Mutating a nanobody against a RelE/ParE family toxin

The surface this nanobody covers has two parts: the proline-rich start of the target chain, and a helix that runs into a largely hydrophobic loop. It offers nonpolar side chains, exposed backbone and a few charges. The target is a RelE/ParE family toxin from a type II toxin-antitoxin system of Alphaproteobacteria.

Target sequence: MQPPVNVLQACFYMSKSGRQPVREWLLEMTREDRPTIGEDIKTLEYCWPVGMPRCRAIKGVRHMYEVRSNISDGRTARVLFLLNGGQMVLLHGFLK

Starting nanobody: EVQLVESGGGLVQAGGSLRLSCVASGIDLSNSGLAWYRQPPGNERDWVATISGTNLRYADSVKGRFTVSRDNAKNTLYLQMNSLEPEDTATYYCWDFFNKIWGQGTLVTVSS

Structure prediction before any mutation:
């Protein structure tokens, strides 16, 4: 059985101090919402490129994108990432 | 509600061709990540192909024989299967990676 072939590989940005903002932000999410966000990120590893409503390019910033996840209470989680040579480097997460 | 419906399966002789269709409703396929899987009799579902944007990926067992395409106007995903072999006998399913939904499947039987 052959699994789908990855197009991208997700990784957490790590600051010089060793902080990983997206990883820390995900740990603050509920047990309900965290898997939803994580699965949408994993899906981009297999399914790239993907357009709206799931993913959009950030205007004015080359190689920067935002993935959107529909989570509980009608909210949207957004994760900014940078594409670097097949890696999707997860930079920042927030709710809207 | 998102729904995927496969069709186009049937009985075909080895060396023959078939085109499968997967009609989607409740989503816009032009911006979705979609795949074909197949389940041989008595076995687990195996990945066949993925389409996302213009990016296409195929399992090694079908490269050069199968082609995935999409018609956005008809909201339909296709699988063109050529040079069919008995080992291609399976129920074929389409899959939406983001909505996590399967179609009901269409049976392909390849006779020797």
């Amino acid at each position: 059985m052959q699994p789908p072939v990855n197009v991208l590989q997700a990784c957490f940005y790590m600051s010089k101090s060793g902080r990983q903002p997206v990883r820390e932000w995900l740990l603050e999410m509920t047990r309900e919402d965290r898997p939803t966000i994580g699965e949408d990120i994993k899906t981009l590893e297999y399914c790239w490129p993907v357009g709206m409503p799931r993913c959009r390019a950030i205007k004015g910033v080359r190689h920067m994108y935002e993935v959107r996840s529909n989570i509980s209470d009608g909210r949207t989680a957004r994760v900014l990432f940078l594409l670097n040579g097949g890696q999707m480097v997860l930079l920042h997460g927030f709710l809207k | 509600e998102v729904q995927l419906v496969e069709s186009g399966g049937g009985l075909v002789q080895a060396g023959g061709s078939l085109r499968l269709s997967c009609v989607a409703s409740g989503i816009d396929l032009s911006n979705s990540g979609l795949a074909w899987y197949r389940q041989p009799p008595g076995n687990e579902r195996d990945w066949v192909a993925t389409i996302s944007g213009t990016n296409l990926r195929y399992a090694d067992s079908v490269k050069g024989r199968f082609t995935v395409s999409r018609d956005n106007a008809k909201n339909t995903l296709y699988l063109q299967m050529n040079s069919l072999e008995p080992e291609d006998t399976a129920t074929y399913y389409c899959w939406d990676f983001f909505n996590k939904i399967w179609g009901q499947g269409t049976l392909v039987t390849v006779s020797s």

All structures and effects on binding here are computed, so they are plausible estimates rather than measurements. Numbering runs sequentially along each chain, with no antibody scheme, and mutations are always in the binder.

At the start, all three of the binder's recognition loops, or CDRs, take part. N31 in CDR1 and S52 and N55 in CDR2 hydrogen-bond to the target backbone between C47 and M52. In CDR3, F97 and F98 lie against the target helix, and N99 hydrogen-bonds to target R54. The start of the target chain meets binder R57 and framework residues D46, W47 and D60.

Binder L34, in CDR1, has no steady contact with the target. Could L34→I weaken the interaction?

Result: Unlikely; it is predicted to strengthen it. Isoleucine makes no steady contact either, so the contacts do not explain the gain. This mutant becomes the best design so far.

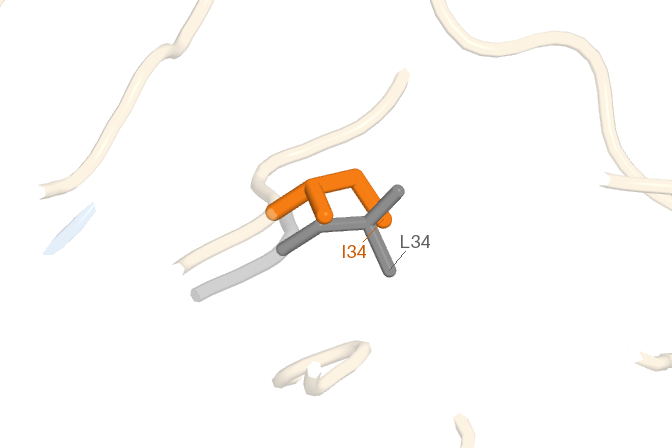
L34→I, with the old side chain gray and the new one orange; target residues, blue in close-ups, are too distant to appear here. Only one of the repeated predictions is pictured each time, with dashes for its possible hydrogen bonds; the text counts only contacts that most of the models share.

In CDR2, G53 grazes target P49 and R57 rests on target V5 and V7. In CDR3, F98 sits among target D40, T43, L44, V50 and R54. Does G53→Y + R57→I + F98→D sacrifice binding strength?

Result: Yes, a great deal of predicted strength is sacrificed, and the mutant has no reliable placement on the target. Trading an aromatic ring for a negative charge beside target D40 is a plausible cause, but any of the three mutations could contribute.

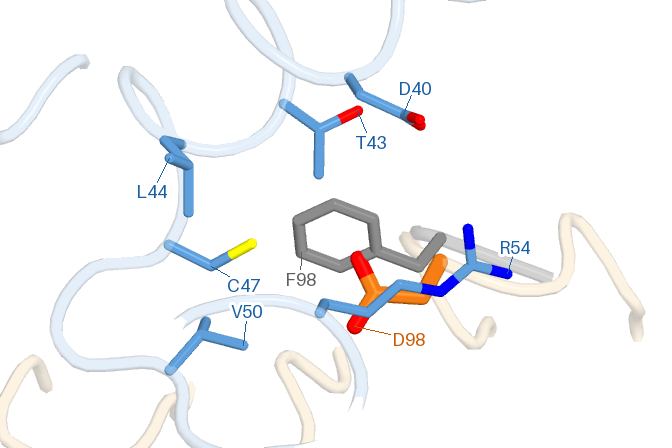
F98→D, overlaid on the earlier design's pose, with target D40, T43, L44, V50 and R54.

Binder N55 hydrogen-bonds to the backbone of target W48. G53 only brushes target P49, as K100 in CDR3 does target E39 and T43. So if I introduce G53→S + N55→Y + K100→L, does binding go down?

Result: Yes, predicted binding drops steeply, and no convincing complex emerges. A bulky tyrosine may be unable to reproduce asparagine's backbone bond, though its effect cannot be separated from the others.

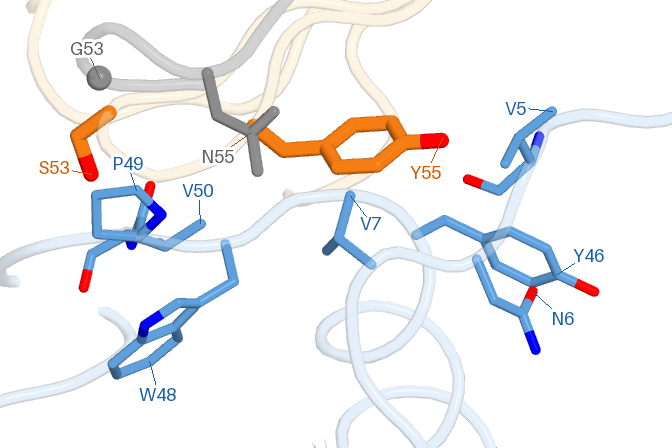
N55→Y and G53→S, overlaid on the earlier pose, near target V7, W48 and P49.

Binder S52 lies against target C47 and W48 and hydrogen-bonds to the latter's backbone. Does S52→E reduce the binder's affinity for the target?

Result: Yes, it greatly reduces predicted affinity, leaving the binding position uncertain. Glutamate is probably too long for this spot, and its carboxylate cannot donate a hydrogen bond as serine's hydroxyl can.

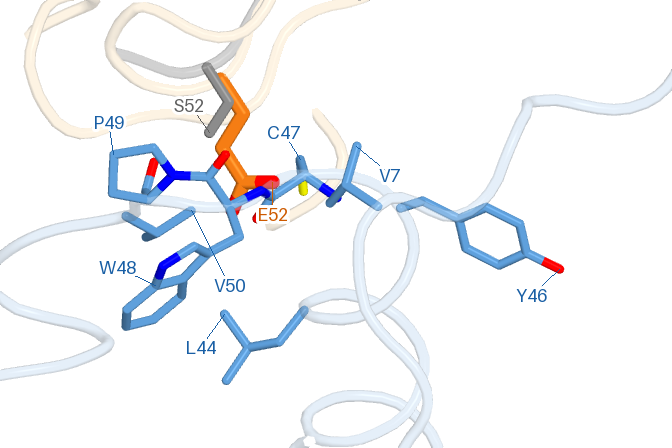
S52→E, overlaid on the earlier pose, beside target C47, W48 and P49.

Binder N31 touches target G51 and hydrogen-bonds to the backbone there and at M52. S52 still meets target C47 and W48, and R57 target V5 and V7. If we swap in N31→W + S52→Y + R57→V, does the binder hold on any differently?

Result: Yes, it is predicted to lose much of its hold, with no dependable bound arrangement. Large rings replace two small hydrogen-bonding side chains and may crowd the target loop, while valine may lack arginine's reach.

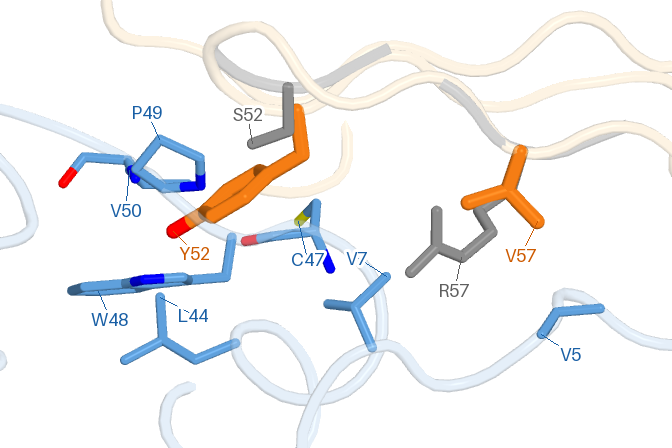
S52→Y and R57→V, overlaid on the earlier pose, with target V5, V7, C47 and W48.

Binder S32, in CDR1, just reaches target V50. F97 presses on target P4, T43, Y46 and C47, and F98 occupies the neighboring patch around target L44. Could S32→N + F97→L + F98→Y weaken the interaction?

Result: Yes, it is expected to weaken it severely, and the mutant cannot be placed with confidence. Losing the ring at 97 or burying a hydroxyl at 98 could be costly, but neither is tested alone. The best design so far still carries only L34→I.

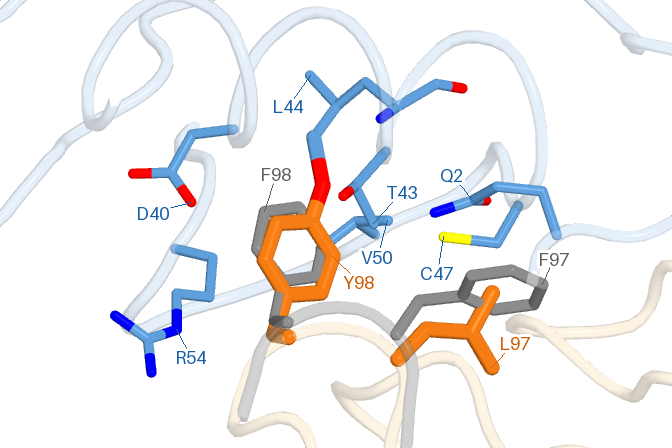
F98→Y and F97→L with target D40, T43, L44, C47, V50 and R54.

Binder G53 skims target P49, L56 in CDR2 has no steady partner, and F97 contacts target P4, T43, Y46 and C47. Does G53→R + L56→I + F97→Y sacrifice binding strength?

Result: No, predicted strength improves. R53 lies against target P49 and V50 and forms a backbone-to-backbone hydrogen bond with P49. Y97 keeps target T43 and C47, while I56 remains without a partner. Nearby, binder N55 gains contact with target P49 and F98 with target C47, though S52 stops leaning on target W48. A closer fit around P49 may help, but the credit belongs to the set, and all three mutations are carried forward.

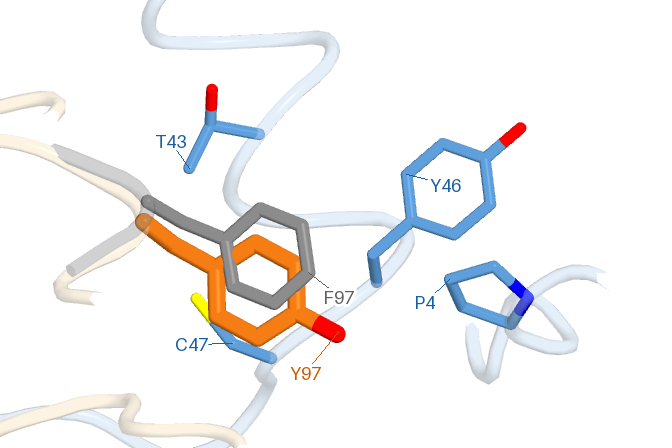
F97→Y with target P4, T43, Y46 and C47.

Binder S52 now bonds to the backbone of target W48 and touches P49, R53 holds target P49 and V50, and Y97 rests on target T43 and C47. So if I introduce S52→G + R53→G + Y97→R, does binding go down?

Result: Yes, computed binding drops sharply. R97 forms a salt bridge with target E39 and touches T43 and Y46, but both glycines hardly reach the target, and binder N31 loses its backbone bond to target G51. The new charge pair apparently cannot make up for a looser grip on the loop.

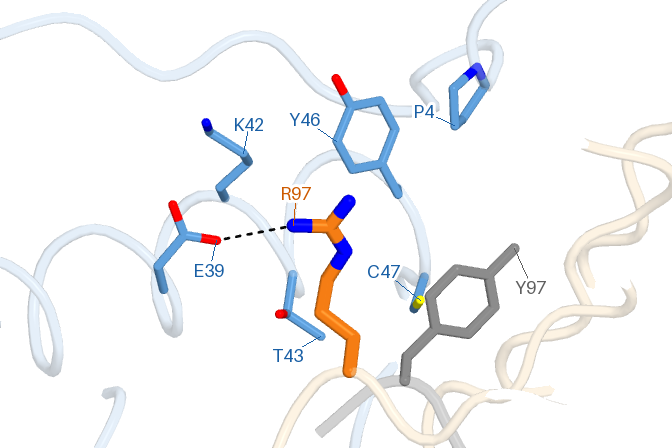
Y97→R with target E39, T43, Y46 and C47.

In CDR1, N31 bonds to the backbone of target G51 and M52, while G33 makes only glancing contact with target C47 and V50. Does N31→Q + G33→A reduce the binder's affinity?

Result: No, it raises predicted affinity. Q31 keeps the contacts with target G51 but loses the M52 bond, and the methyl of A33 settles on target C47. Binder S52 and R57 gain bonds to the backbone of target P49 and V5 respectively, and K100 gains a salt bridge with target E39. Binder W47 and D60 release target Q2, and F98 releases target C47. Alanine may fill a small gap and reseat the interface, although neither mutation is isolated. Both are kept.

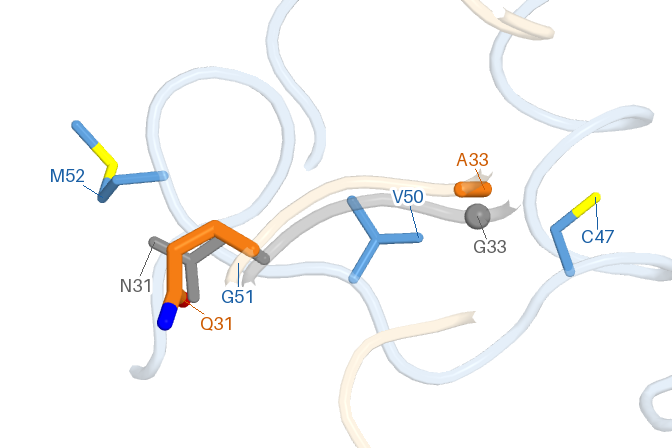
N31→Q and G33→A with target C47, V50, G51 and M52.

Binder S52 now sits against target P49 and hydrogen-bonds to its backbone. If we swap in S52→R, does the binder hold on any differently?

Result: Yes, its modelled hold is far weaker, and no trustworthy pose is found. Since glutamate also fares badly here, the likelier problem is size or the missing hydroxyl, whatever the sign of the charge.

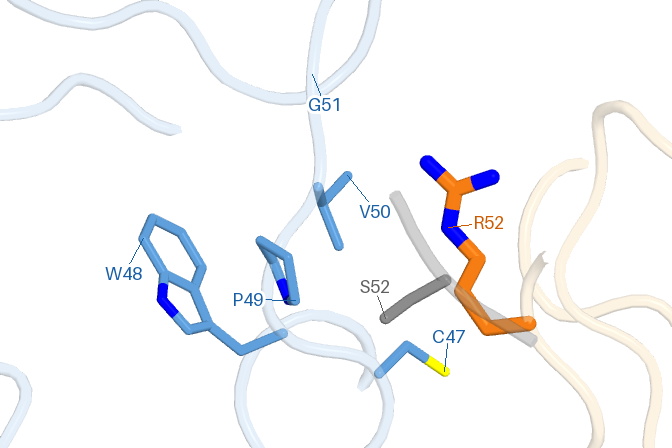
S52→R beside target C47, W48, P49 and V50.

Binder R53 touches target P49, and their backbones share a hydrogen bond. Could R53→P weaken the interaction?

Result: Yes, it is predicted to weaken it greatly. P53 touches target V50 instead, the backbone bond disappears, and binder N55 also loses target P49. Proline has no backbone NH to donate and restricts the shape of a loop, either of which could explain the loss.

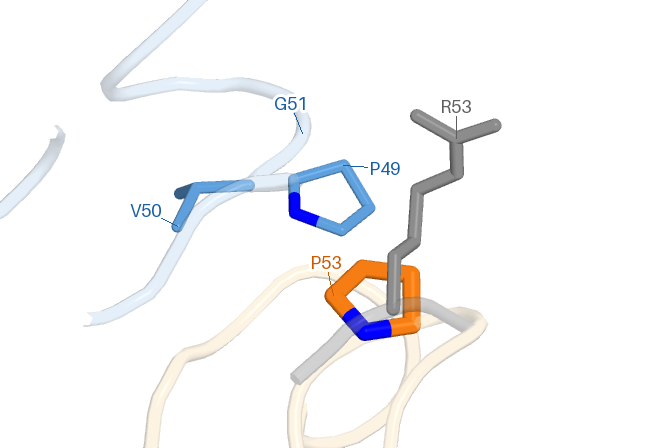
R53→P with target P49, V50 and G51.

Binder R57 now lies against target P3 and V7 and bonds to the backbone of V5 and Y46, linking both parts of the site. S52 holds target P49. Does S52→G + R57→K sacrifice binding strength?

Result: Yes, predicted strength falls a long way. Both new residues make only faint contact and the hydrogen bonds at both positions vanish, though binder K100 gains a salt bridge with target D40. Lysine keeps the charge but probably cannot mimic arginine's branched set of donors. The glycine may share the blame.

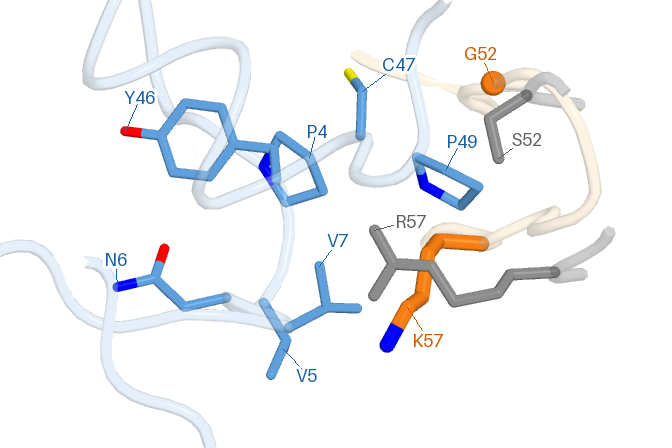
R57→K and S52→G with target V5, V7, Y46, C47 and P49.

Consider binder R57 alone, with its bonds to the backbone of target V5 and Y46. If I introduce R57→S, does binding go down?

Result: Yes, it is predicted to drop heavily, and the binder finds no clear position. Serine is presumably too short to span the two parts of the site. This single mutation shows that the arginine matters to the prediction by itself.

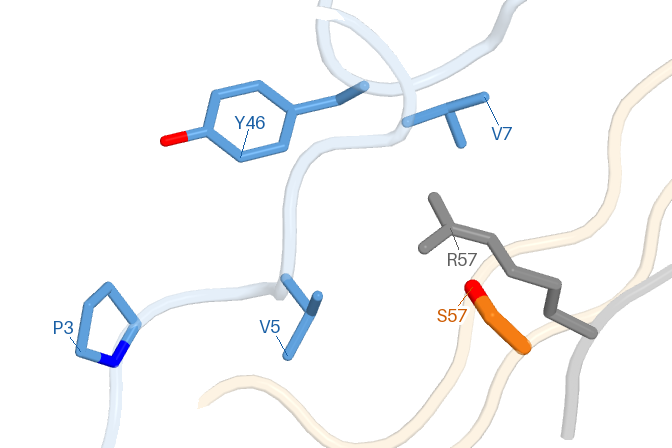
R57→S with target P3, V5, V7 and Y46.

Binder T50, in CDR2, scarcely touches target P3, while R57 engages target P3, V5, V7 and Y46. Does T50→S + R57→Y reduce the binder's affinity?

Result: Yes, computed affinity is much reduced. S50 brushes target C47. Y57 keeps target V7 and bonds to the backbone of W48, but the V5 and Y46 bonds are gone. Extra contacts from binder S52 and K100 do not rescue the mutant, which suggests that tyrosine's bulk is no substitute for arginine's bonds, though T50→S may contribute.

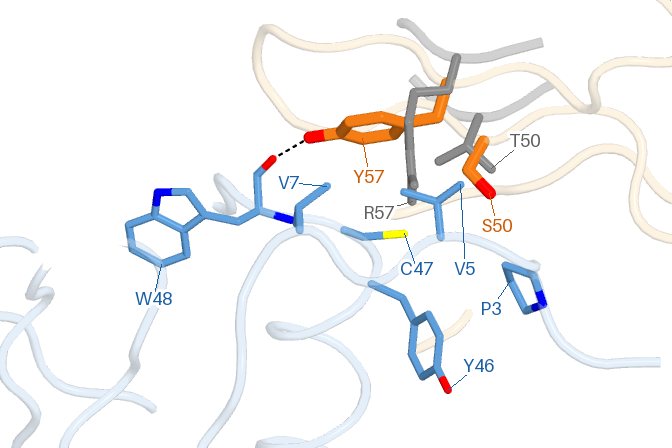
R57→Y and T50→S with target P3, V5, V7, Y46, C47 and W48.

Binder Y97 now rests on target P3, T43 and C47. If we swap in Y97→F, does the binder hold on any differently?

Result: Yes, it is expected to lose hold. The ring keeps target T43 and C47 but no longer reaches P3, while binder S52 gains a bond to the backbone of target C47. Tyrosine's hydroxyl seems useful here, perhaps because it extends the side chain toward the start of the target chain.

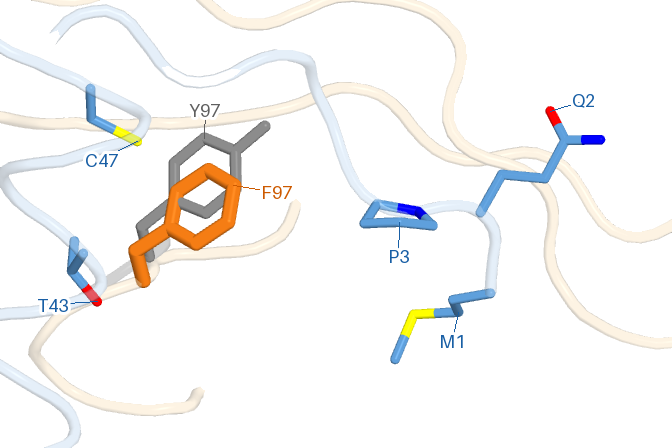
Y97→F with target P3, T43 and C47.

Binder S52 bonds to the backbone of target P49, and Y97 touches target P3, T43 and C47. Could S52→A + Y97→F, which removes a hydroxyl from each, weaken the interaction?

Result: Yes, the predicted weakening is large. F97 again loses target P3. A52 touches target W48 and P49 without a hydrogen bond, binder R53 loses its backbone bond to P49, and binder N55 loses its contact there. Because Y97→F alone costs less, the serine hydroxyl probably helps anchor CDR2.

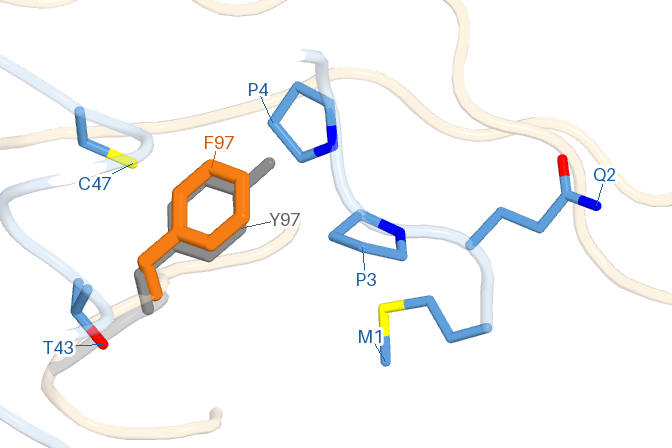
Y97→F with target P3, P4, T43 and C47.

The best design overall carries N31→Q + G33→A + L34→I + G53→R + L56→I + F97→Y. It is predicted to bind far better than the starting nanobody, with a confidently modelled interface.

Final sequence: EVQLVESGGGLVQAGGSLRLSCVASGIDLSQSAIAWYRQPPGNERDWVATISRTNIRYADSVKGRFTVSRDNAKNTLYLQMNSLEPEDTATYYCWDYFNKIWGQGTLVTVSS

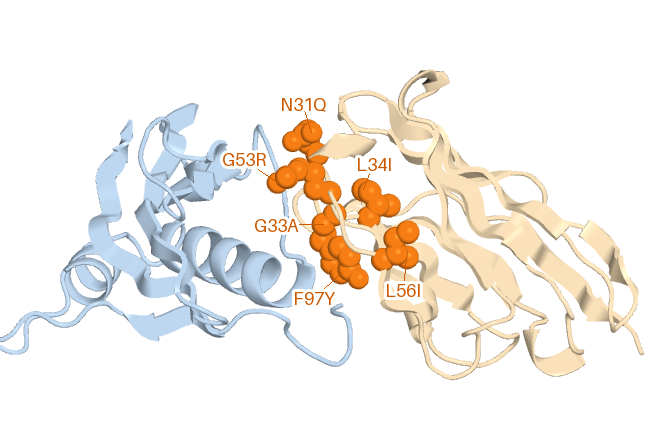
The whole final complex, with the target pale blue, the binder pale orange and side chains that differ from the start as orange spheres.

The predictions favor a binder whose CDR2 hydrogen-bonds to this target's exposed backbone. That means a small serine at 52 and an available backbone NH at 53, both facing target P49, and an arginine at 57 bridging target V5 and Y46. The favored design also keeps N55 bonded to target W48 and, in CDR1, sets glutamine at 31 against target G51 and alanine at 33 against target C47. Isoleucine is preferred to leucine at 34, despite making no steady contact.

Against the helix, the predictions favor aromatic rings: tyrosine at 97 and, on less direct evidence, phenylalanine at 98. Beside them, binder N99 and K100 pair with target R54 and E39, while framework Y37 and W47 cover the start of the target chain. The clearest things to avoid are enlarging S52 or removing its hydroxyl, placing proline at 53, and replacing R57. In these models, a new salt bridge elsewhere does not repay the loss of CDR2's bonds to the target backbone.